# Editing a minibinder against a Micromonospora protease inhibitor I9 family protein

The surface this binder covers, on a protease inhibitor I9 family protein from Micromonospora, is a patch of hydrophobic strand residues bordered by loops that offer charged side chains and backbone groups. The 70-residue helical binder lays its first helix across the patch, while its second and fourth helices reach the loops. All structures and outcomes here are model predictions, plausible but untested by experiment.

Target sequence: MEDSGDFLVWLHDEPTASPASDSPSTRLSVPATAVYRTWARGFGARLTTAQATSLAADPAVLDVVPDEPGRPAPYRRTTSSDRVADSYLVMLVPGTEPTNVVSELGVEPTGLYRISFSGFAARLTDRQLHRVRHSPVVTWVMDDITAGP

Starting binder: STKEDAEQQVMELHVLIAKARDIKDKAAFRASFNRTKARAERVKNKYPDELKDDENFKKFVKHRKEVGKQ

Backbone model:
């Protein structure tokens, strides 16, 4: 049986220093099955375990994650007119301490929640949102909303 | 889908009640809490079958009652 699967490969926001050495998919001769530019730079590809390991060690690569059902975590937009621009609510696996998550991800929270759900609110760049949605402890992301005046 | 829409609305309720709890000004707290409560009534009325036995909505109701005591 082949030792391969579908992966998402996210790249650093970085100017190309050398065309040949700055294209991880080209270095491994792996055809991309999708290319992503709107949220973060990256591509999808079918990779062997060896290719995934090689990409994970590549300095141009931010992260290599399995492209499995339920990943990345769902992002659902609010229909509320009370949305907070550029701010997101990040839902965590129950019992996860949100301060540990925001510290590990390097994000500054505007709210921390532990009572009826585990989660945090934070202003996130597109790259940070991408990292958040691929964290194993993140279950759901939605637009941040205000409690009102 | 209708089920996904209901789930989204319930999570918005959880967020709004948690934010209301953190409001220190008494008048602002009461206004935010009451808006959240009114919104919850509209959500329940719009998705009655989806929320009838929904554990996450029951959890919201319990938390809202706890917040209402402050």
């Amino acid at each position: 049986m082949e030792d391969s699967g579908d992966f998402l490969v996210w790249l650093h926001d970085e100017p190309t220093a050398s065309p040949a050495s700055d294209s991880p998919s080209t270095r491994l001769s792996v055809p991309a099955t999708a290319v992503y530019r709107t949220w973060a730079r990256g591509f999808g590809a079918r990779l062997t375990t060896a290719q995934a390991t090689s990409l994970a060690a590549d300095p141009a690569v931010l992260d290599v994650v399995p492209d499995e059902p339920g990943r990345p975590a769902p992002y659902r937009r609010t229909t509320s007119s009370d949305r907070v621009a550029d701010s997101y609510l990040v839902m965590l696996v129950p019992g996860t301490e949100p301060t540990n998550v925001v510290s590990e991800l390097g994000v500054e929270p505007t709210g921390l929640y532990r009572i009826s759900f585990s989660g945090f609110a934070a202003r996130l760049t597109d790259r940070q949102l991408h990292r958040v949605r691929h964290s194993p402890v993140v279950t759901w992301v939605m637009d941040d909303i205000t409690a009102g005046p | 889908s209708t089920k996904e829409d209901a789930e989204q609305q319930v999570m918005e309720l959880h967020v709004l009640i948690a934010k209301a709890r953190d409001i220190k000004d008494k008048a602002a707290f009461r206004a935010s809490f009451n808006r959240t409560k009114a919104r919850a009534e509209r959500v329940k009325n719009k998705y009655p079958d989806e929320l009838k036995d929904d554990e996450n909505f029951k959890k919201f109701v319990k938390h809202r009652k706890e917040v209402g005591k402050q």

At the outset, binder M11 and V15 cover target L89, M91, F117 and W140. Nearby, binder E12 hydrogen-bonds to target T78, and binder K19 forms a salt bridge with target D144. Each candidate is made from, and compared with, the best design so far, called the parent. Edits always refer to binder residues.

Candidate 1. With E4Y and E12Q, predicted affinity holds steady. In helix 1, Y4 gains a contact with target R76, while Q12 stays against target M142 and I145 but loses the hydrogen bond to T78. Either these changes offset each other or neither matters much. The starting design remains the parent.

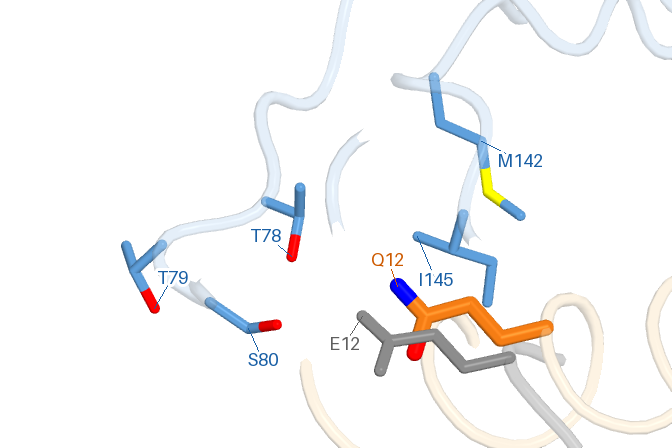
E12Q near target T78, M142 and I145, with the old side chain gray, the new one orange and target residues blue. The close-ups each come from a single predicted structure, whose polar contacts are dashed; some don't hold up in repeat predictions, and the text doesn't count them.

Candidate 2. M11N, E12L, V15A and K19E go in together, and predicted affinity falls sharply. The model cannot place this binder reliably. The edits strip hydrophobic bulk from positions 11 and 15, remove the polar partner of target T78, and put a negative charge where K19 paired with target D144. Any of these could be responsible, and none is kept.

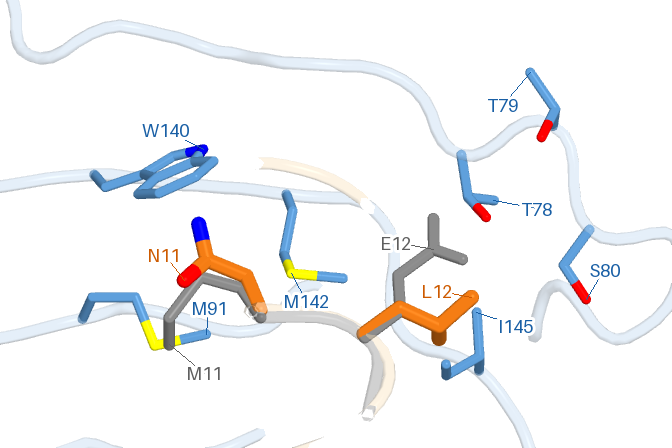
E12L and M11N laid onto the parent's pose, near target T78, M91, W140 and M142.

Candidate 3. M11F, H14D, D22Q and S32A leave predicted affinity essentially unchanged. F11 keeps methionine's partners and also reaches target L89, V90 and Y113, suggesting that the patch has room for an aromatic ring. D14 hydrogen-bonds to target S116 and the F117 backbone. Q22 stays clear of the target, and A32 loses serine's bond to the target A147 backbone. The parent stands.

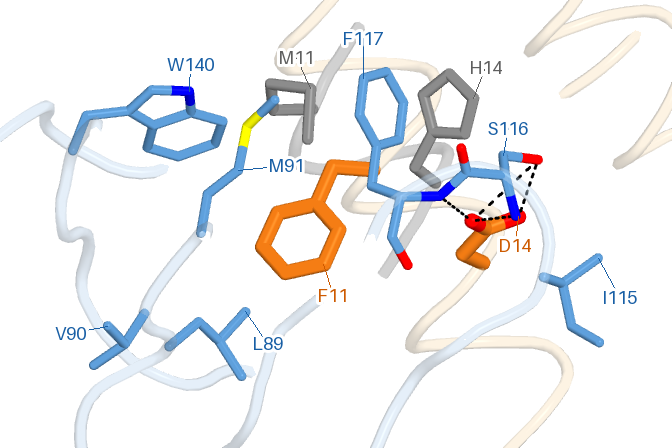
M11F and H14D among target L89, M91, S116, F117 and W140.

Candidate 4. Under E12S, K19H, A20S and S32N, predicted affinity falls steeply. No dependable binding arrangement emerges. Histidine is shorter than lysine and mostly neutral, so it probably cannot sustain the salt bridge to target D144, and serine may be too short to cover target M142 and I145. The edits cannot be judged separately, and all are dropped.

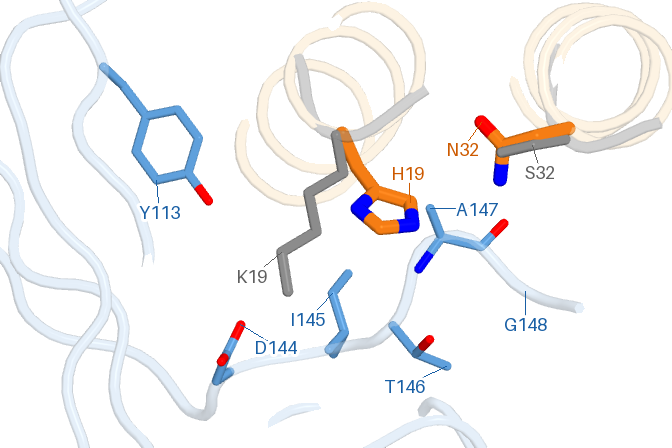
K19H and S32N superimposed on the parent's pose, near target D144, I145 and A147.

Candidate 5. The edits are A20V and S32A, and predicted affinity rises. V20 only grazes target A147, as alanine did. In helix 2, A32 trades a hydrogen bond to the A147 backbone for nonpolar contact with that residue. A slightly more hydrophobic surround may suit this loop, although S32A brought no net gain among the edits of candidate 3. Both edits enter the new parent.

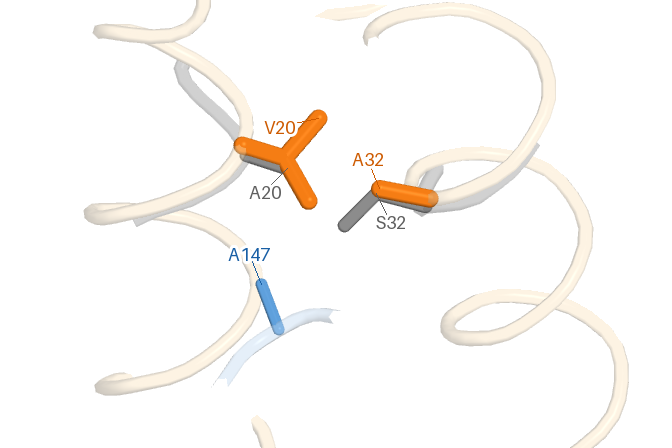
S32A and A20V beside target A147.

Candidate 6. Q8L and M11I are introduced, and predicted affinity falls. L8 keeps glutamine's contact with target R76 and adds W140. I11 touches target F117 and W140 but loses M91 and M142, which methionine reaches in this parent. A shorter, branched side chain may cover the patch less well, though L8 could share the blame. Neither edit is kept.

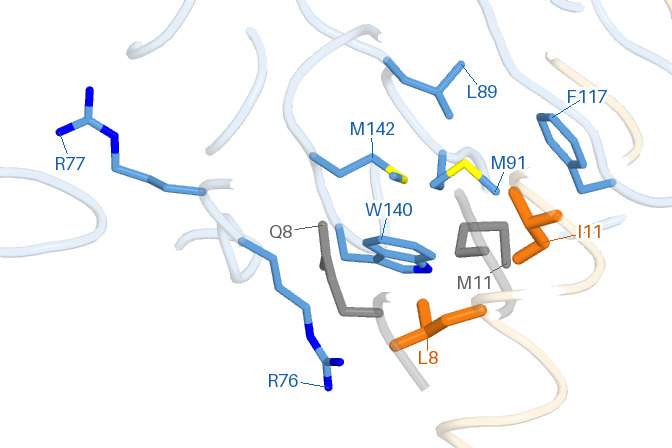
M11I and Q8L near target R76, M91, F117, W140 and M142.

Candidate 7. With D22E, K24E, R39K and N45K, predicted affinity rises. None of the new side chains holds a lasting contact with the target, and position 39 in helix 2 even loses its salt bridge to target D82. Binder K59 regains contact with target S116, but the contacts do not really explain the result. This candidate becomes the parent.

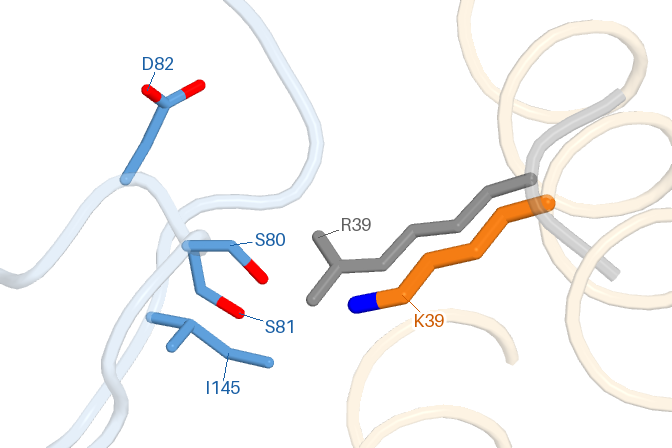
R39K near target S80, S81 and D82.

Candidate 8. E4D, Q8R, L16M and A18E make predicted affinity fall a long way. Where Q8 lay against target W140 and M142, R8 only brushes the loop from R77 to T79, perhaps repelled by its arginines. E18 brings a charge against target Y113 and I115, which may be costly to shield from water. M16 keeps leucine's partners, and D4 is out of reach. The parent is retained.

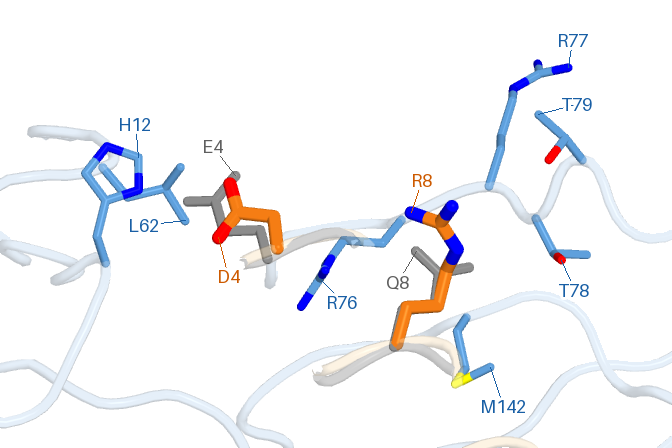
Q8R and E4D near target R76, R77, T78 and M142, with the parent laid onto the new pose.

Candidate 9. After D5M, Q8M, M11S and R35K, predicted affinity falls heavily. The model finds no convincing complex. Serine is too small and polar to replace M11 against target M91, F117 and M142, and lysine may not reproduce the bond from R35 to the target A147 backbone. These are likely causes, though neither is isolated, and the candidate is discarded.

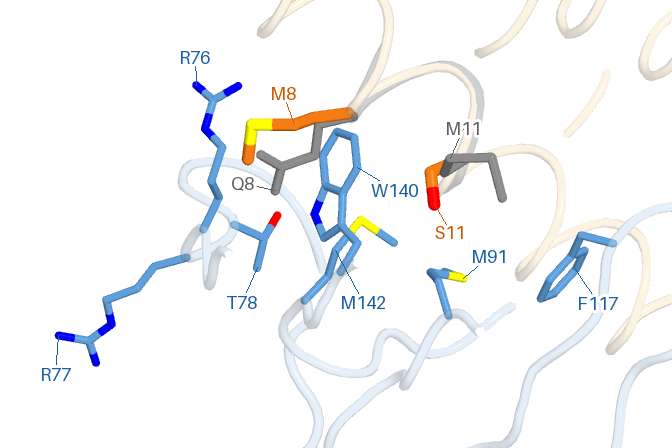
Q8M and M11S placed on the parent's pose, near target M91, F117, W140 and M142.

Candidate 10. E7D, L16W, K19R and R35Q are combined, and predicted affinity falls sharply. R19 keeps the salt bridge to target D144 and adds contacts with L89, Y113 and F117. However, W16 leaves target I145, Q35 loses the bond to the A147 backbone, and D7 is clear of the target. The binder moves, and its fourth helix loses contacts with target S116. The larger side chains may force a poorer fit, so extra contacts alone are no guide. The parent stays.

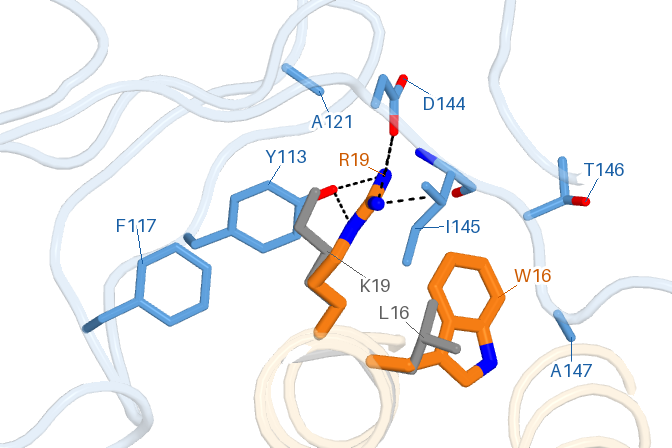
K19R and L16W near target Y113, F117, D144 and A147, with the parent overlaid on the new pose.

Candidate 11. For E4L, Q8E, M11A and V20S, the fall in predicted affinity is large. L4 and E8 both meet target R76, the latter through a salt bridge, and S20 still skims A147. A11 touches only target W140, giving up M91, F117 and M142. An exposed salt bridge probably cannot repay that loss of hydrophobic cover. Nothing carries forward.

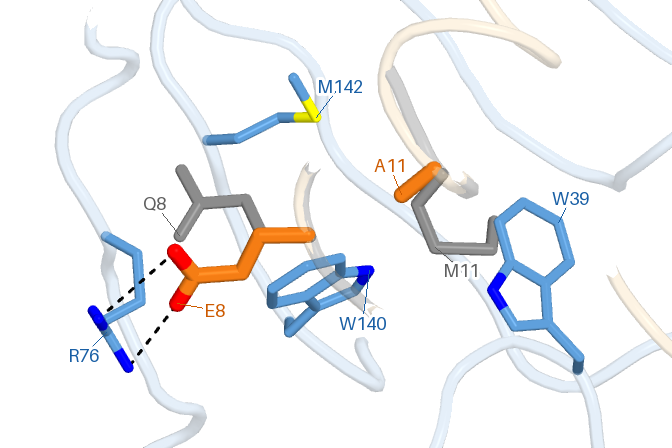
M11A and Q8E near target R76, W140 and M142, with the parent superimposed on the new pose.

Candidate 12. The edits are I23M, E55P, V61I and H63D, and predicted affinity rises. In helix 4, D63 gives up histidine's contacts with target I115 and S116, while P55 and I61 lie off the interface. M23, in a loop, grazes target A147. The binder settles differently: Q8 bonds to the target R77 backbone, V15 reaches I145 and A18 meets F117, while M11 leaves M91 and F117. This reseating may account for the gain, but no single edit can be credited. All four pass into the new parent.

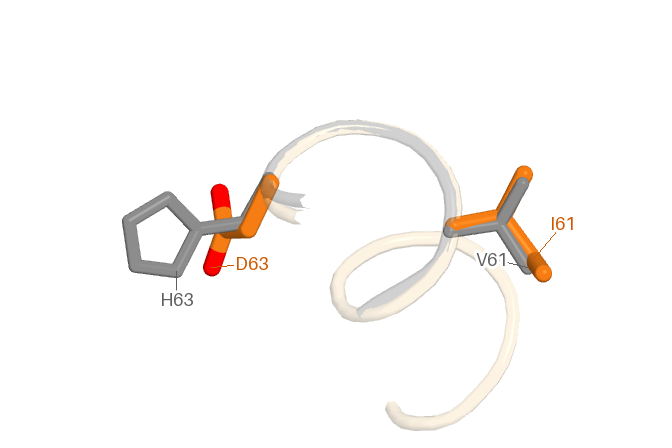
H63D and V61I, with the previous parent laid onto the new pose and no target residue close enough to draw.

Candidate 13. M11Q and K39L send predicted affinity into a steep fall. The complex can no longer be modelled with confidence. Glutamine puts a polar amide where M11 rests against target W140 and M142. Leucine cannot form the salt bridge that K39 makes with target D82 in this parent. Either could matter, and both are dropped.

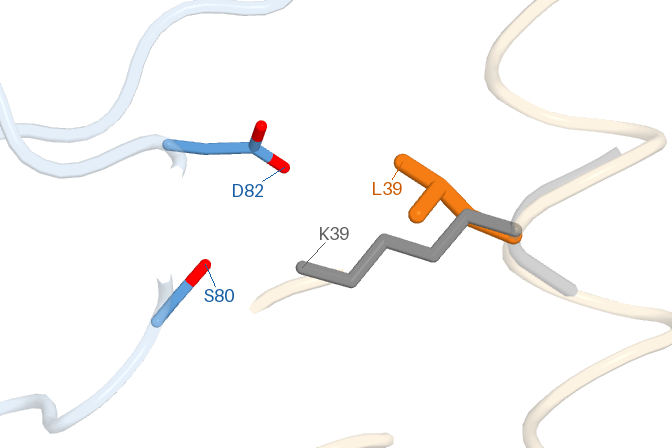
K39L set onto the parent's pose, near target S80 and D82.

Candidate 14. With Q8M and R21H, predicted affinity falls substantially. M8 touches target R76, T78 and M142 but loses the hydrogen bond to the R77 backbone. H21 only brushes target I115 and loses arginine's bond to S116. Neighboring binder E22, which in this parent bonds to the backbone of target R114 and I115, lets go too. The binder appears to loosen at both edges of the patch, and the parent is kept.

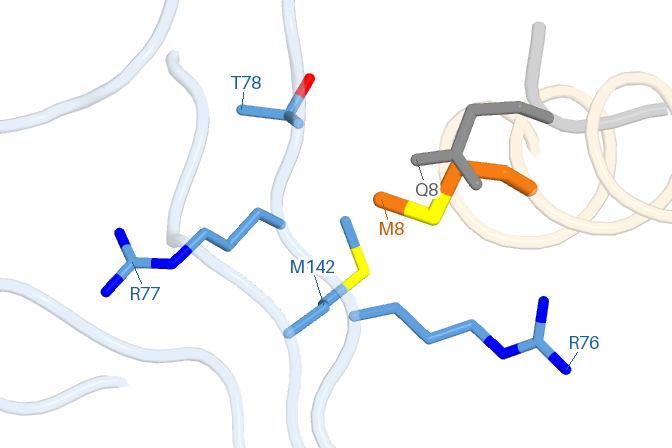
Q8M near target R76, R77, T78 and M142.

Candidate 15. A18Y, E22V, M23W and K39S are applied, and predicted affinity falls drastically. No trustworthy placement is found. Tyrosine may be too large for the space A18 occupies against target F117. Valine's side chain cannot bond to the backbone of target R114 and I115, and serine cannot form a salt bridge with D82. The cause remains unresolved, and the parent stands.

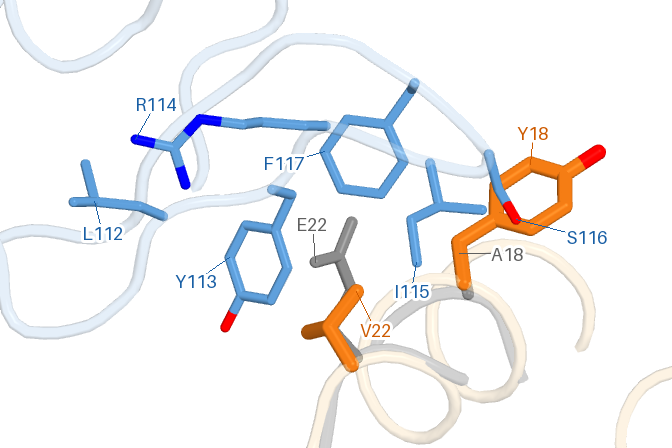
E22V and A18Y laid onto the parent's pose, near target Y113, R114, I115 and F117.

Candidate 16. E12I, R21S, A32G and R35K bring a large fall in predicted affinity. I12 loses the bond to target T78, S21 no longer reaches I115 or S116, and G32 hardly meets A147. K35 bonds to the target G148 backbone but gives up arginine's links to D82 and A147. The binder slides and E22 loses its backbone bonds, so the damage is probably shared. None of the edits is kept.

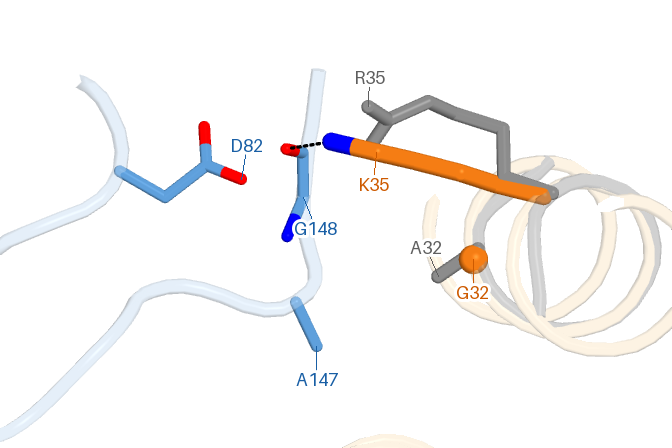
R35K and A32G near target D82, A147 and G148, with the parent overlaid on the new pose.

Candidate 17. Given E12V and E22I, predicted affinity falls sharply. V12 still touches target I145 but cannot bond to T78. I22 merely skims target Y113, losing the backbone bonds to R114 and I115, and binder K39 parts from target D82. Since candidate 1 tolerated losing the T78 bond, position 22 is a likely cause, though a branched nonpolar residue at 12 may also hurt. The parent is unchanged.

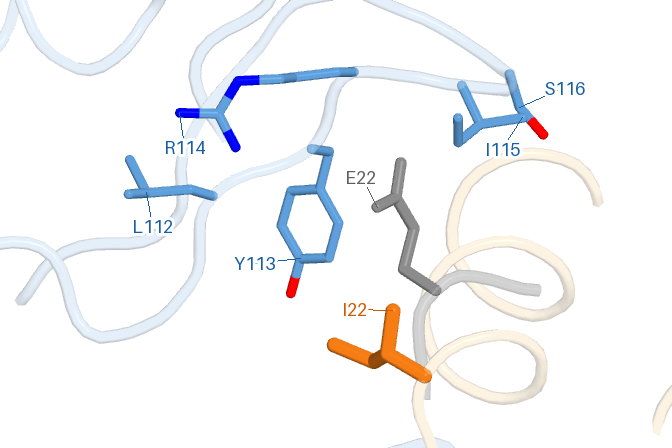
E22I beside target Y113, R114 and I115.

The best design overall is candidate 12, whose predicted affinity is far above that of the start and whose interface is modelled with confidence. It carries A20V, D22E, I23M, K24E, S32A, R39K, N45K, E55P, V61I and H63D.

Final binder: STKEDAEQQVMELHVLIAKVREMEDKAAFRAAFNRTKAKAERVKKKYPDELKDDPNFKKFIKDRKEVGKQ

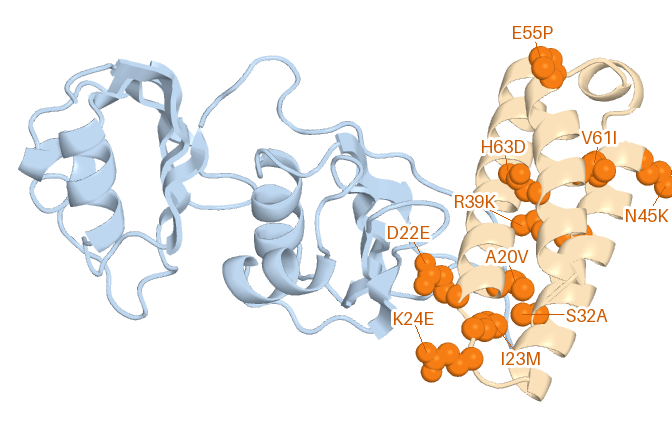
The whole final complex, with the target pale blue, the binder pale orange and side chains that differ from the start as orange spheres.

For this target, the predictions favor a hydrophobic stripe along helix 1. Binder position 11 suits a large nonpolar side chain against target W140 and M142: methionine works and phenylalanine appears tolerated, while every candidate with a small, polar or branched residue there fares worse. Binder V15 and L16 cover target L89, M142 and the stretch from I145 to A147. Alanine suits positions 18 and 32, where the binder lies close to target F117 and A147.

Around that stripe, the predictions favor long polar side chains. Binder Q8 and E22 bond to the target backbone at R77 and at R114 and I115, and binder R21 bonds to S116. Position 12 takes glutamate, or apparently glutamine, beside target T78. Positive charges face the target's aspartates, with K19 at D144 and R35 and K39 at D82, whereas the contacts from helix 4 appear dispensable.

Because the edits came in groups, these preferences are inferences. They point away from shrinking the hydrophobic stripe, crowding positions 16 and 18, and replacing the polar rim with short or nonpolar side chains.